Scientist: The surface our nanobody covers is an acidic loop and the helices flanking it, on a DUF982 domain-containing protein from the Rhizobium/Agrobacterium group.

The target is: MKWHTSHQFPALWLVVRSGERYRVIKTVRDAAVTLISDWPSDDGEEYVMAIRACLDALNDVIPAEAAREALIRAAAEERILYISVIG

The starting binder is: EVQLVESGGGLVQPGGSLRLSCAASGFPIFAYFMSWVRQAPGKGLEWIGRITLRGTTTYNPSLKSLVTISRDNSKNTLYLQMNSLRAEDTATYYCARHDGGGRSTEFDGIDYWGQGTTVTVSS

Colleague: The structures and binding effects are all computed rather than measured, so they may be mistaken. Numbering runs sequentially along each chain, with no antibody scheme. The binder's CDR1 lies against target D43, V48, R52 and L55, CDR2 meets the loop around target D42, and CDR3 reaches target D43, E45 and R52. Each round is compared with the reference, the best design so far.

Scientist: Binder F33 rests against target D43 and V48, and binder G102 shares a backbone hydrogen bond with D43. What's the likely effect of F33L with G102R?

Colleague: Likely a large gain in binding, and both replacements enter the reference. L33 touches only D43. R102 keeps the backbone bond and adds packing and a salt bridge with D43, while binder R103 trades its salt bridge with D43 for one with target E45. Extra positive charge plausibly suits this acidic patch, but this round cannot divide the credit.

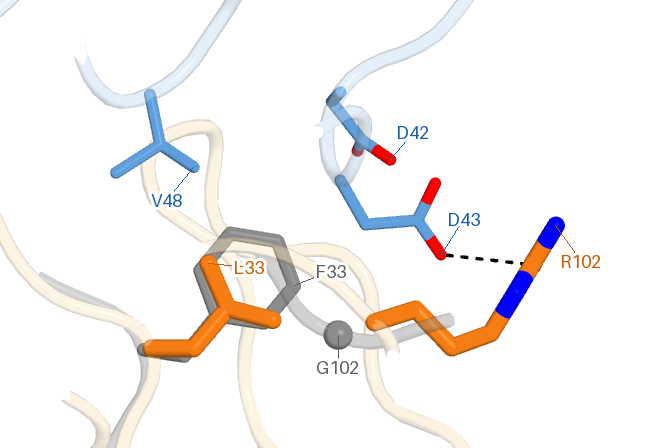
F33L and G102R near target D42, D43 and V48, with old side chains gray, new ones orange and target residues blue. Dashes in these pictures mark polar contacts in a single prediction; only those that persist from model to model count as bonds in the text.

Scientist: Binder Y32 lies against target R52, and binder G100 grazes target E45, V48, M49 and R52. How would binding shift with Y32D and G100F?

Colleague: It would likely weaken sharply. No reliable binding pose emerges. Losing the tyrosine's packing or forcing a ring against the helix could each be responsible.

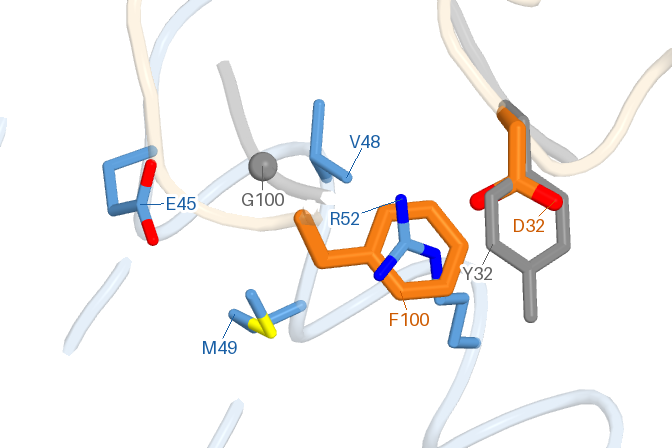
G100F and Y32D, laid onto the earlier design's pose, with target E45, V48, M49 and R52.

Scientist: Binder L33 touches target D43, and the backbone of binder G101 hydrogen-bonds to target E45. Is binding preserved, improved or reduced following L33N and G101Y?

Colleague: Greatly reduced, by prediction, and the binder's placement becomes uncertain. Asparagine may pack less well than leucine, or the CDR3 turn may need glycine's flexibility.

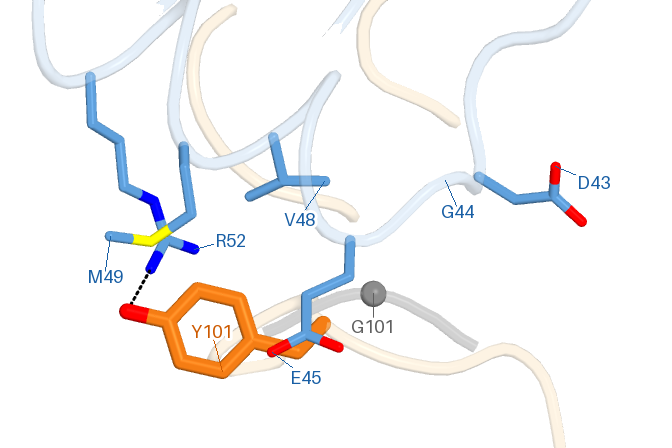
G101Y with target D43, G44, E45 and V48.

Scientist: Binder D99 hydrogen-bonds to target R52 through its backbone. Is D99R deleterious?

Colleague: Yes, it is predicted to be. The backbone bond survives, and binder R103 gains packing against target E45, so the contacts don't explain the loss. A positive charge near R52 may be unfavorable.

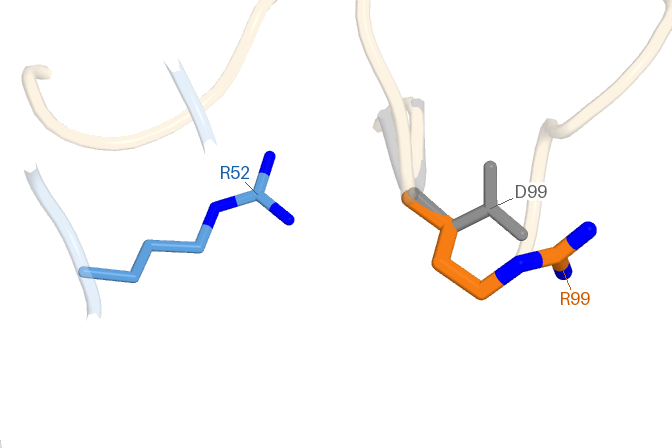
D99R beside target R52.

Scientist: Binder R54 hydrogen-bonds to the backbone of target I36, W39 and S41, and lies against I36, W39 and D42. What does R54F do to affinity?

Colleague: It is expected to lower it greatly, with no dependable pose to inspect. A rigid ring may fit poorly where a flexible chain follows the target's loop.

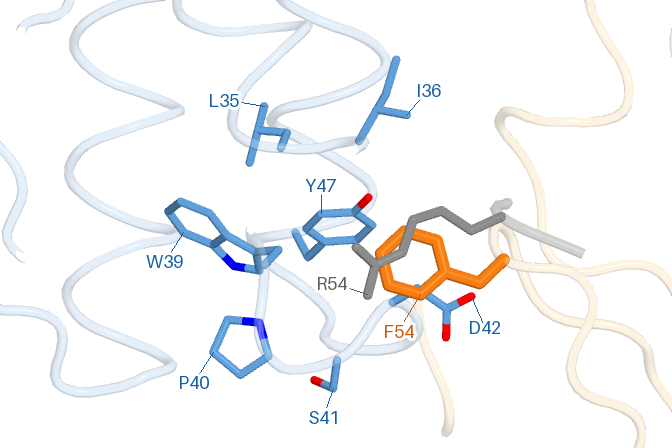
R54F among target I36, W39, S41, D42 and Y47.

Scientist: Binder T56 hydrogen-bonds to target D42. True or false: T56N would outperform the reference.

Colleague: True, it is predicted to bind better, and it is carried forward. N56 keeps the bond to D42. Nearby, binder R54 exchanges its bond to the target's I36 backbone for one to L35, and gains a bond to target Y47 and a backbone bond to D42. The amide may let CDR2 settle more favorably.

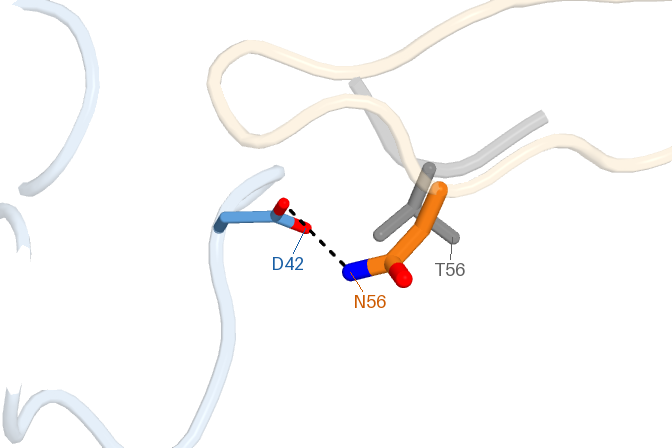
T56N beside target D42.

Scientist: Binder R54 now bonds to target L35, W39, D42 and Y47, and rests against I36, W39 and D42. What's the likely effect of R54H?

Colleague: Likely a large loss in binding. Histidine bonds to the target's L35 and I36 backbone and retains the D42 and Y47 contacts, but loses W39 and the packing against I36. With so much hydrogen bonding left, the ring's shape may be the difficulty.

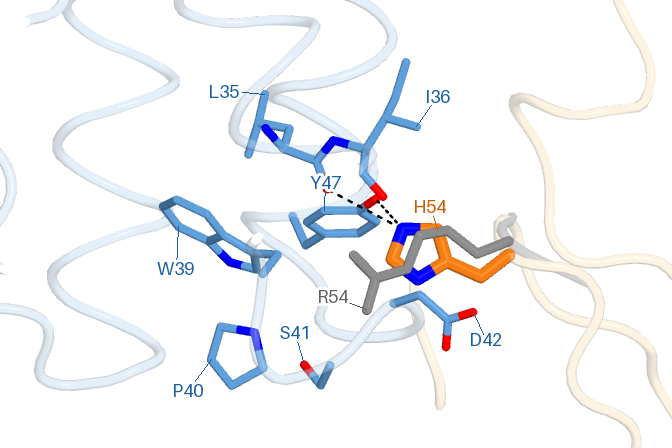
R54H among target L35, I36, W39, D42 and Y47.

Scientist: Binder F30 leans on target L55. How would binding shift if the binder took on F30V?

Colleague: It would likely weaken a great deal. V30 makes no lasting target contact, and binder R54 loses its backbone bond to target D42 and switches from L35 back to I36. Valine is hydrophobic, but apparently too short to reach L55.

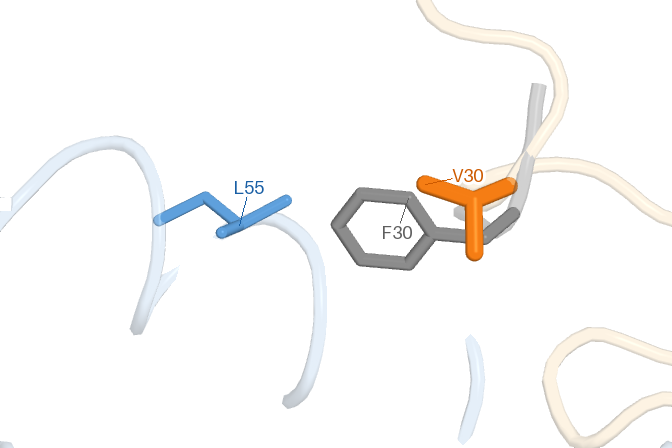
F30V beside target L55.

Scientist: Back to binder R54, with its bonds to target L35, W39, D42 and Y47. Is binding preserved, improved or reduced following R54Y?

Colleague: Predicted to be much reduced, with no trustworthy pose. Tyrosine's hydroxyl can form hydrogen bonds, but that seems not to compensate for a bulky ring here.

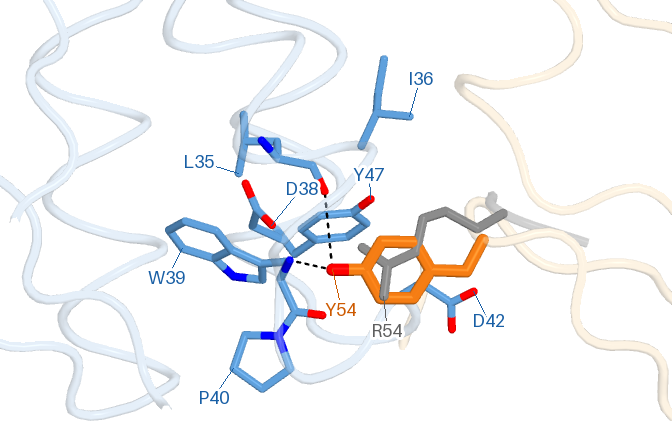
R54Y among target L35, I36, W39, D42 and Y47.

Scientist: Binder T52 touches target D42 and hydrogen-bonds to it. Is T52N deleterious?

Colleague: Yes, severely so in the prediction, which cannot place the binder with confidence. Asparagine carries its polar group farther from the backbone, so it may overshoot or crowd D42.

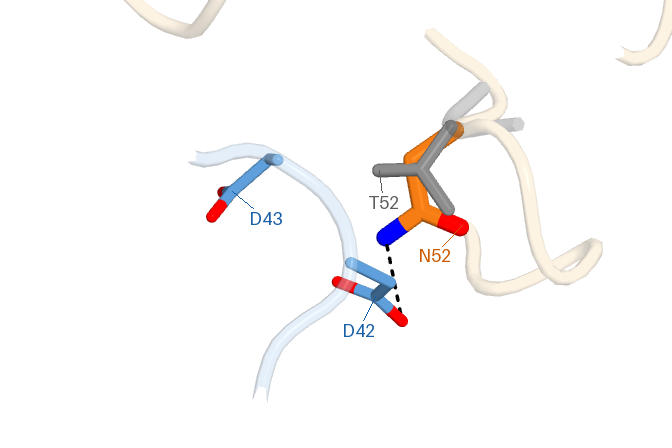
T52N beside target D42 and D43.

Scientist: Binder L33 sits against target D43. What does restoring phenylalanine, L33F, do to affinity?

Colleague: It lowers the predicted affinity substantially. F33 touches D43 and regains target V48, but binder R103 loses its salt bridge with target E45. This isolates leucine as valuable in the current reference, perhaps because it leaves CDR3 room to settle. Touching more of the target does not necessarily help.

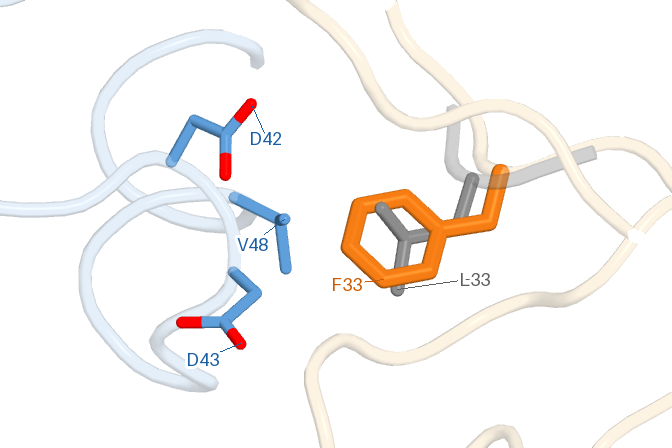
L33F with target D42, D43 and V48.

Scientist: Binder Y32 rests on target R52, while binder R102 lies against target D43 and shares a backbone bond with it. True or false: Y32Q with R102Y would outperform the reference.

Colleague: False, it would likely underperform badly. No convincing pose is found. The pair removes an aromatic partner for R52 and a positive charge by the acidic loop, and either might matter.

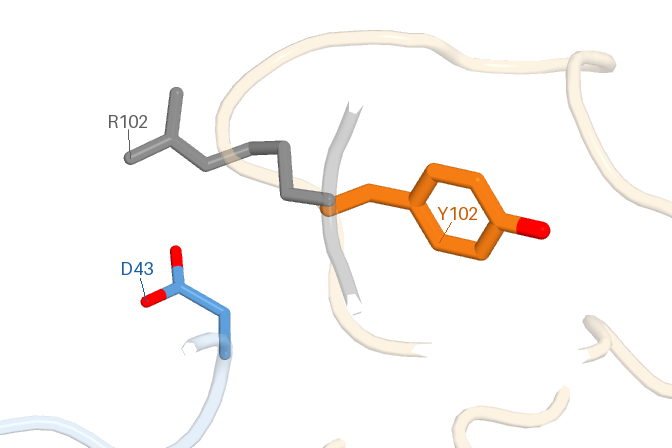
R102Y beside target D43.

Scientist: Binder R54 still bonds to target L35, W39, D42 and Y47 and touches I36. What's the likely effect of R54L?

Colleague: Likely no real change, and the reference keeps arginine. L54 retains only the backbone bond and packing with D42. Arginine's charge and side-chain hydrogen bonds therefore look dispensable. Since phenylalanine, histidine and tyrosine all fare badly, the better inference is that this site accepts an open chain and disfavors rings.

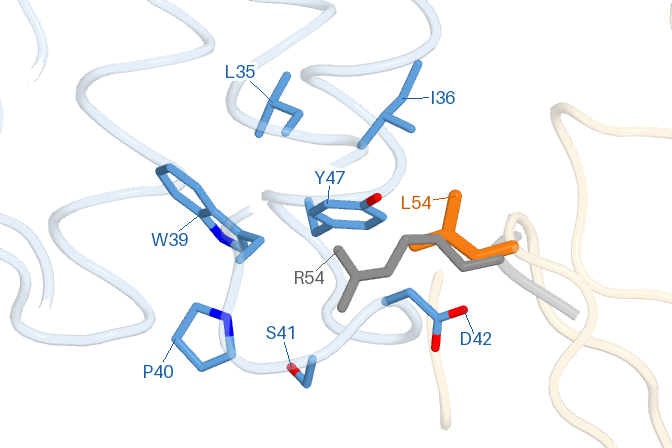
R54L among target L35, I36, W39, D42 and Y47.

Scientist: Binder G100 only brushes target E45, V48, M49 and R52. How would binding shift with G100V alone?

Colleague: It would probably weaken greatly. V100 brushes just E45 and R52, and binder T52 picks up contact with target D43. A branched side chain may lack room or distort the turn, so even a lightly contacting glycine can matter.

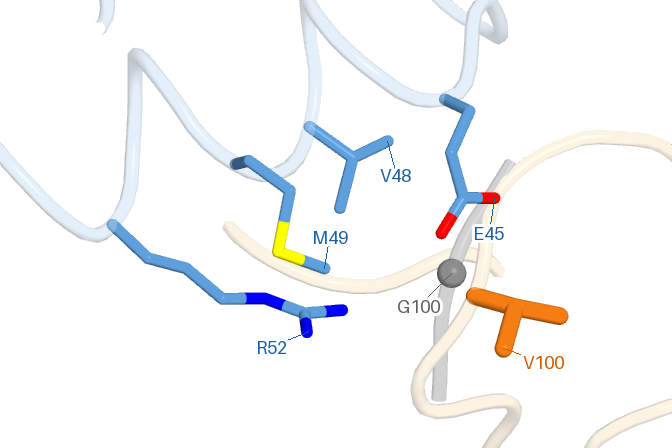
G100V with target E45, V48, M49 and R52.

Scientist: The backbone of binder A31 hydrogen-bonds to target R52. Is binding preserved, improved or reduced following A31N?

Colleague: Strongly reduced, according to the prediction, and the pose is unresolved. Asparagine could in principle make the same backbone bond, so its larger side chain may be crowding the helix.

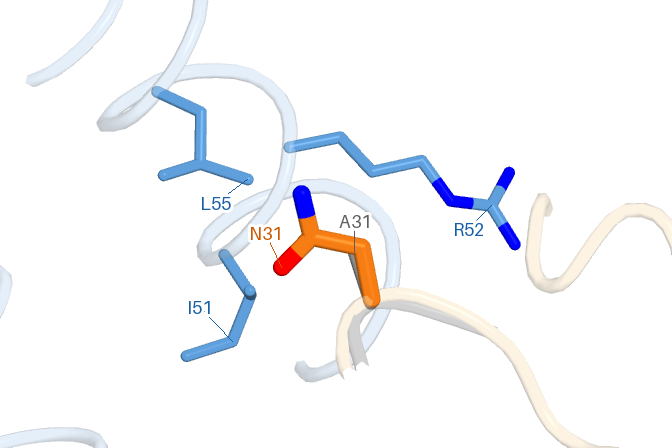
A31N, laid onto the earlier design's pose, with target I51, R52 and L55.

Scientist: Binder L53 nestles against target Y47, V48 and I51, and binder G55 skims target D42. Is L53Y with G55K deleterious?

Colleague: Yes, it is expected to be highly deleterious, and no reliable arrangement appears. Tyrosine may overfill the hydrophobic patch, or lysine may strain the CDR2 turn. The two effects can't be separated.

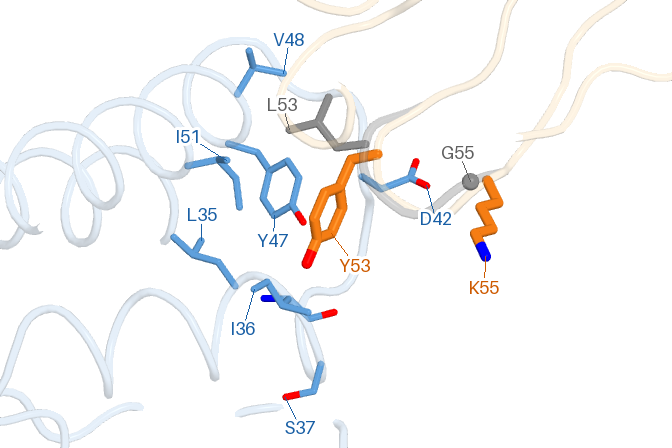
L53Y and G55K with target D42, Y47, V48 and I51.

Scientist: Binder D99 still has its backbone bond to target R52. What does D99Q do to affinity?

Colleague: It lowers the modelled affinity. That bond remains, but binder R54 loses its bonds to target L35 and Y47, and binder R103 loses its salt bridge with target E45. With both neutral and positive replacements falling behind, aspartate's negative charge near R52 may be useful.

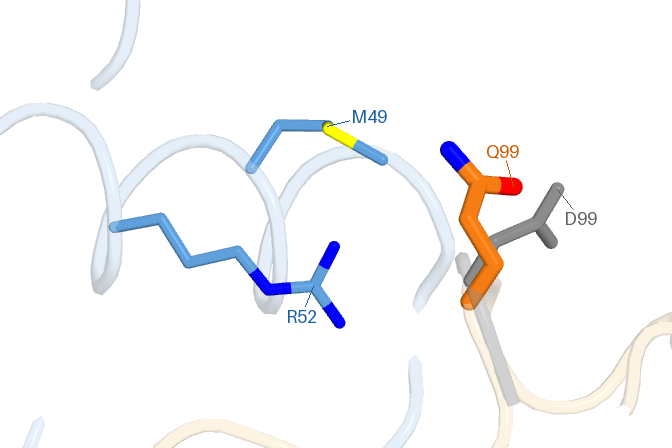
D99Q with target M49 and R52.

Scientist: Binder T52 sits against target D42 and hydrogen-bonds to it. True or false: T52S would outperform the reference.

Colleague: True, it is predicted to bind better and becomes the reference. S52 keeps both interactions. The backbone of binder L53 gains hydrogen bonding to D42, including to its backbone, and binder R54 bonds to the backbone of target S41. Dropping the methyl while keeping the hydroxyl probably lets the loops fit more closely.

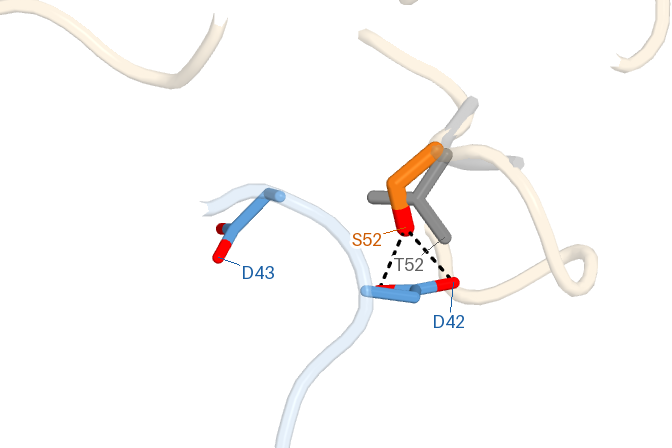
T52S beside target D42 and D43.

Scientist: Binder G100 remains in glancing contact with target E45, V48, M49 and R52. What's the likely effect of G100A?

Colleague: Likely a loss in binding. A100 still grazes E45, V48 and R52, so the contacts explain little. As with valine, tight space or a backbone shape that favors glycine is plausible, though the penalty here is milder.

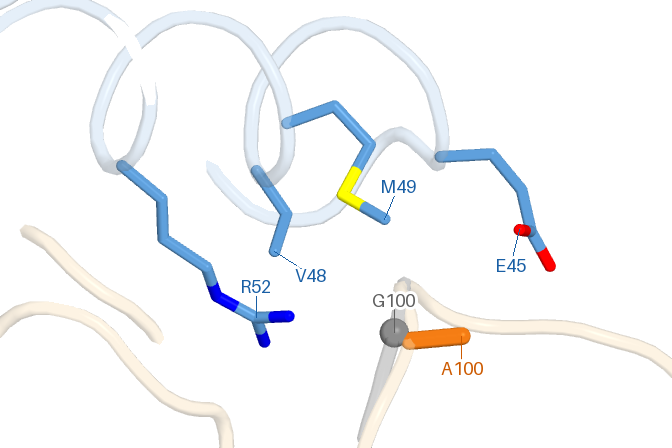
G100A with target E45, V48, M49 and R52.

Scientist: Which design comes out best overall?

Colleague: The one carrying F33L, T52S, T56N and G102R. It is predicted to bind far better than the start, with a confidently modelled interface.

Its sequence is: EVQLVESGGGLVQPGGSLRLSCAASGFPIFAYLMSWVRQAPGKGLEWIGRISLRGNTTYNPSLKSLVTISRDNSKNTLYLQMNSLRAEDTATYYCARHDGGRRSTEFDGIDYWGQGTTVTVSS

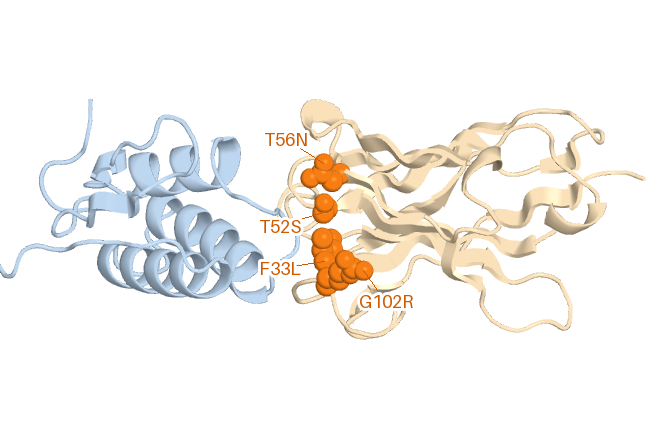
The whole final complex, with the target pale blue, the binder pale orange and the side chains that differ from the start as orange spheres.

Scientist: What does this target want from a binder?

Colleague: At the acidic loop, the predictions favor a close polar fit around target D42, with a small hydroxyl at binder position 52 and asparagine at 56. Beside target D43 and E45, they favor leucine at binder 33, and the best design has arginines at 102 and 103, although neither arginine is tested alone.

Along the helix, they favor a large hydrophobic side chain at binder 30 to reach target L55, and alanine at 31, aspartate at 99 and glycine at 100 around target R52. Binder Y32, L53, G55 and G101 look worth keeping, but that evidence comes only from paired replacements.

They disfavor rings at binder 54, where arginine and leucine do about equally well, and phenylalanine at 33. They also argue against shrinking binder 30 to valine, removing the charge at 99, or adding bulk at 31, 52 or 100, where small residues seem to let the binder's backbone approach the target.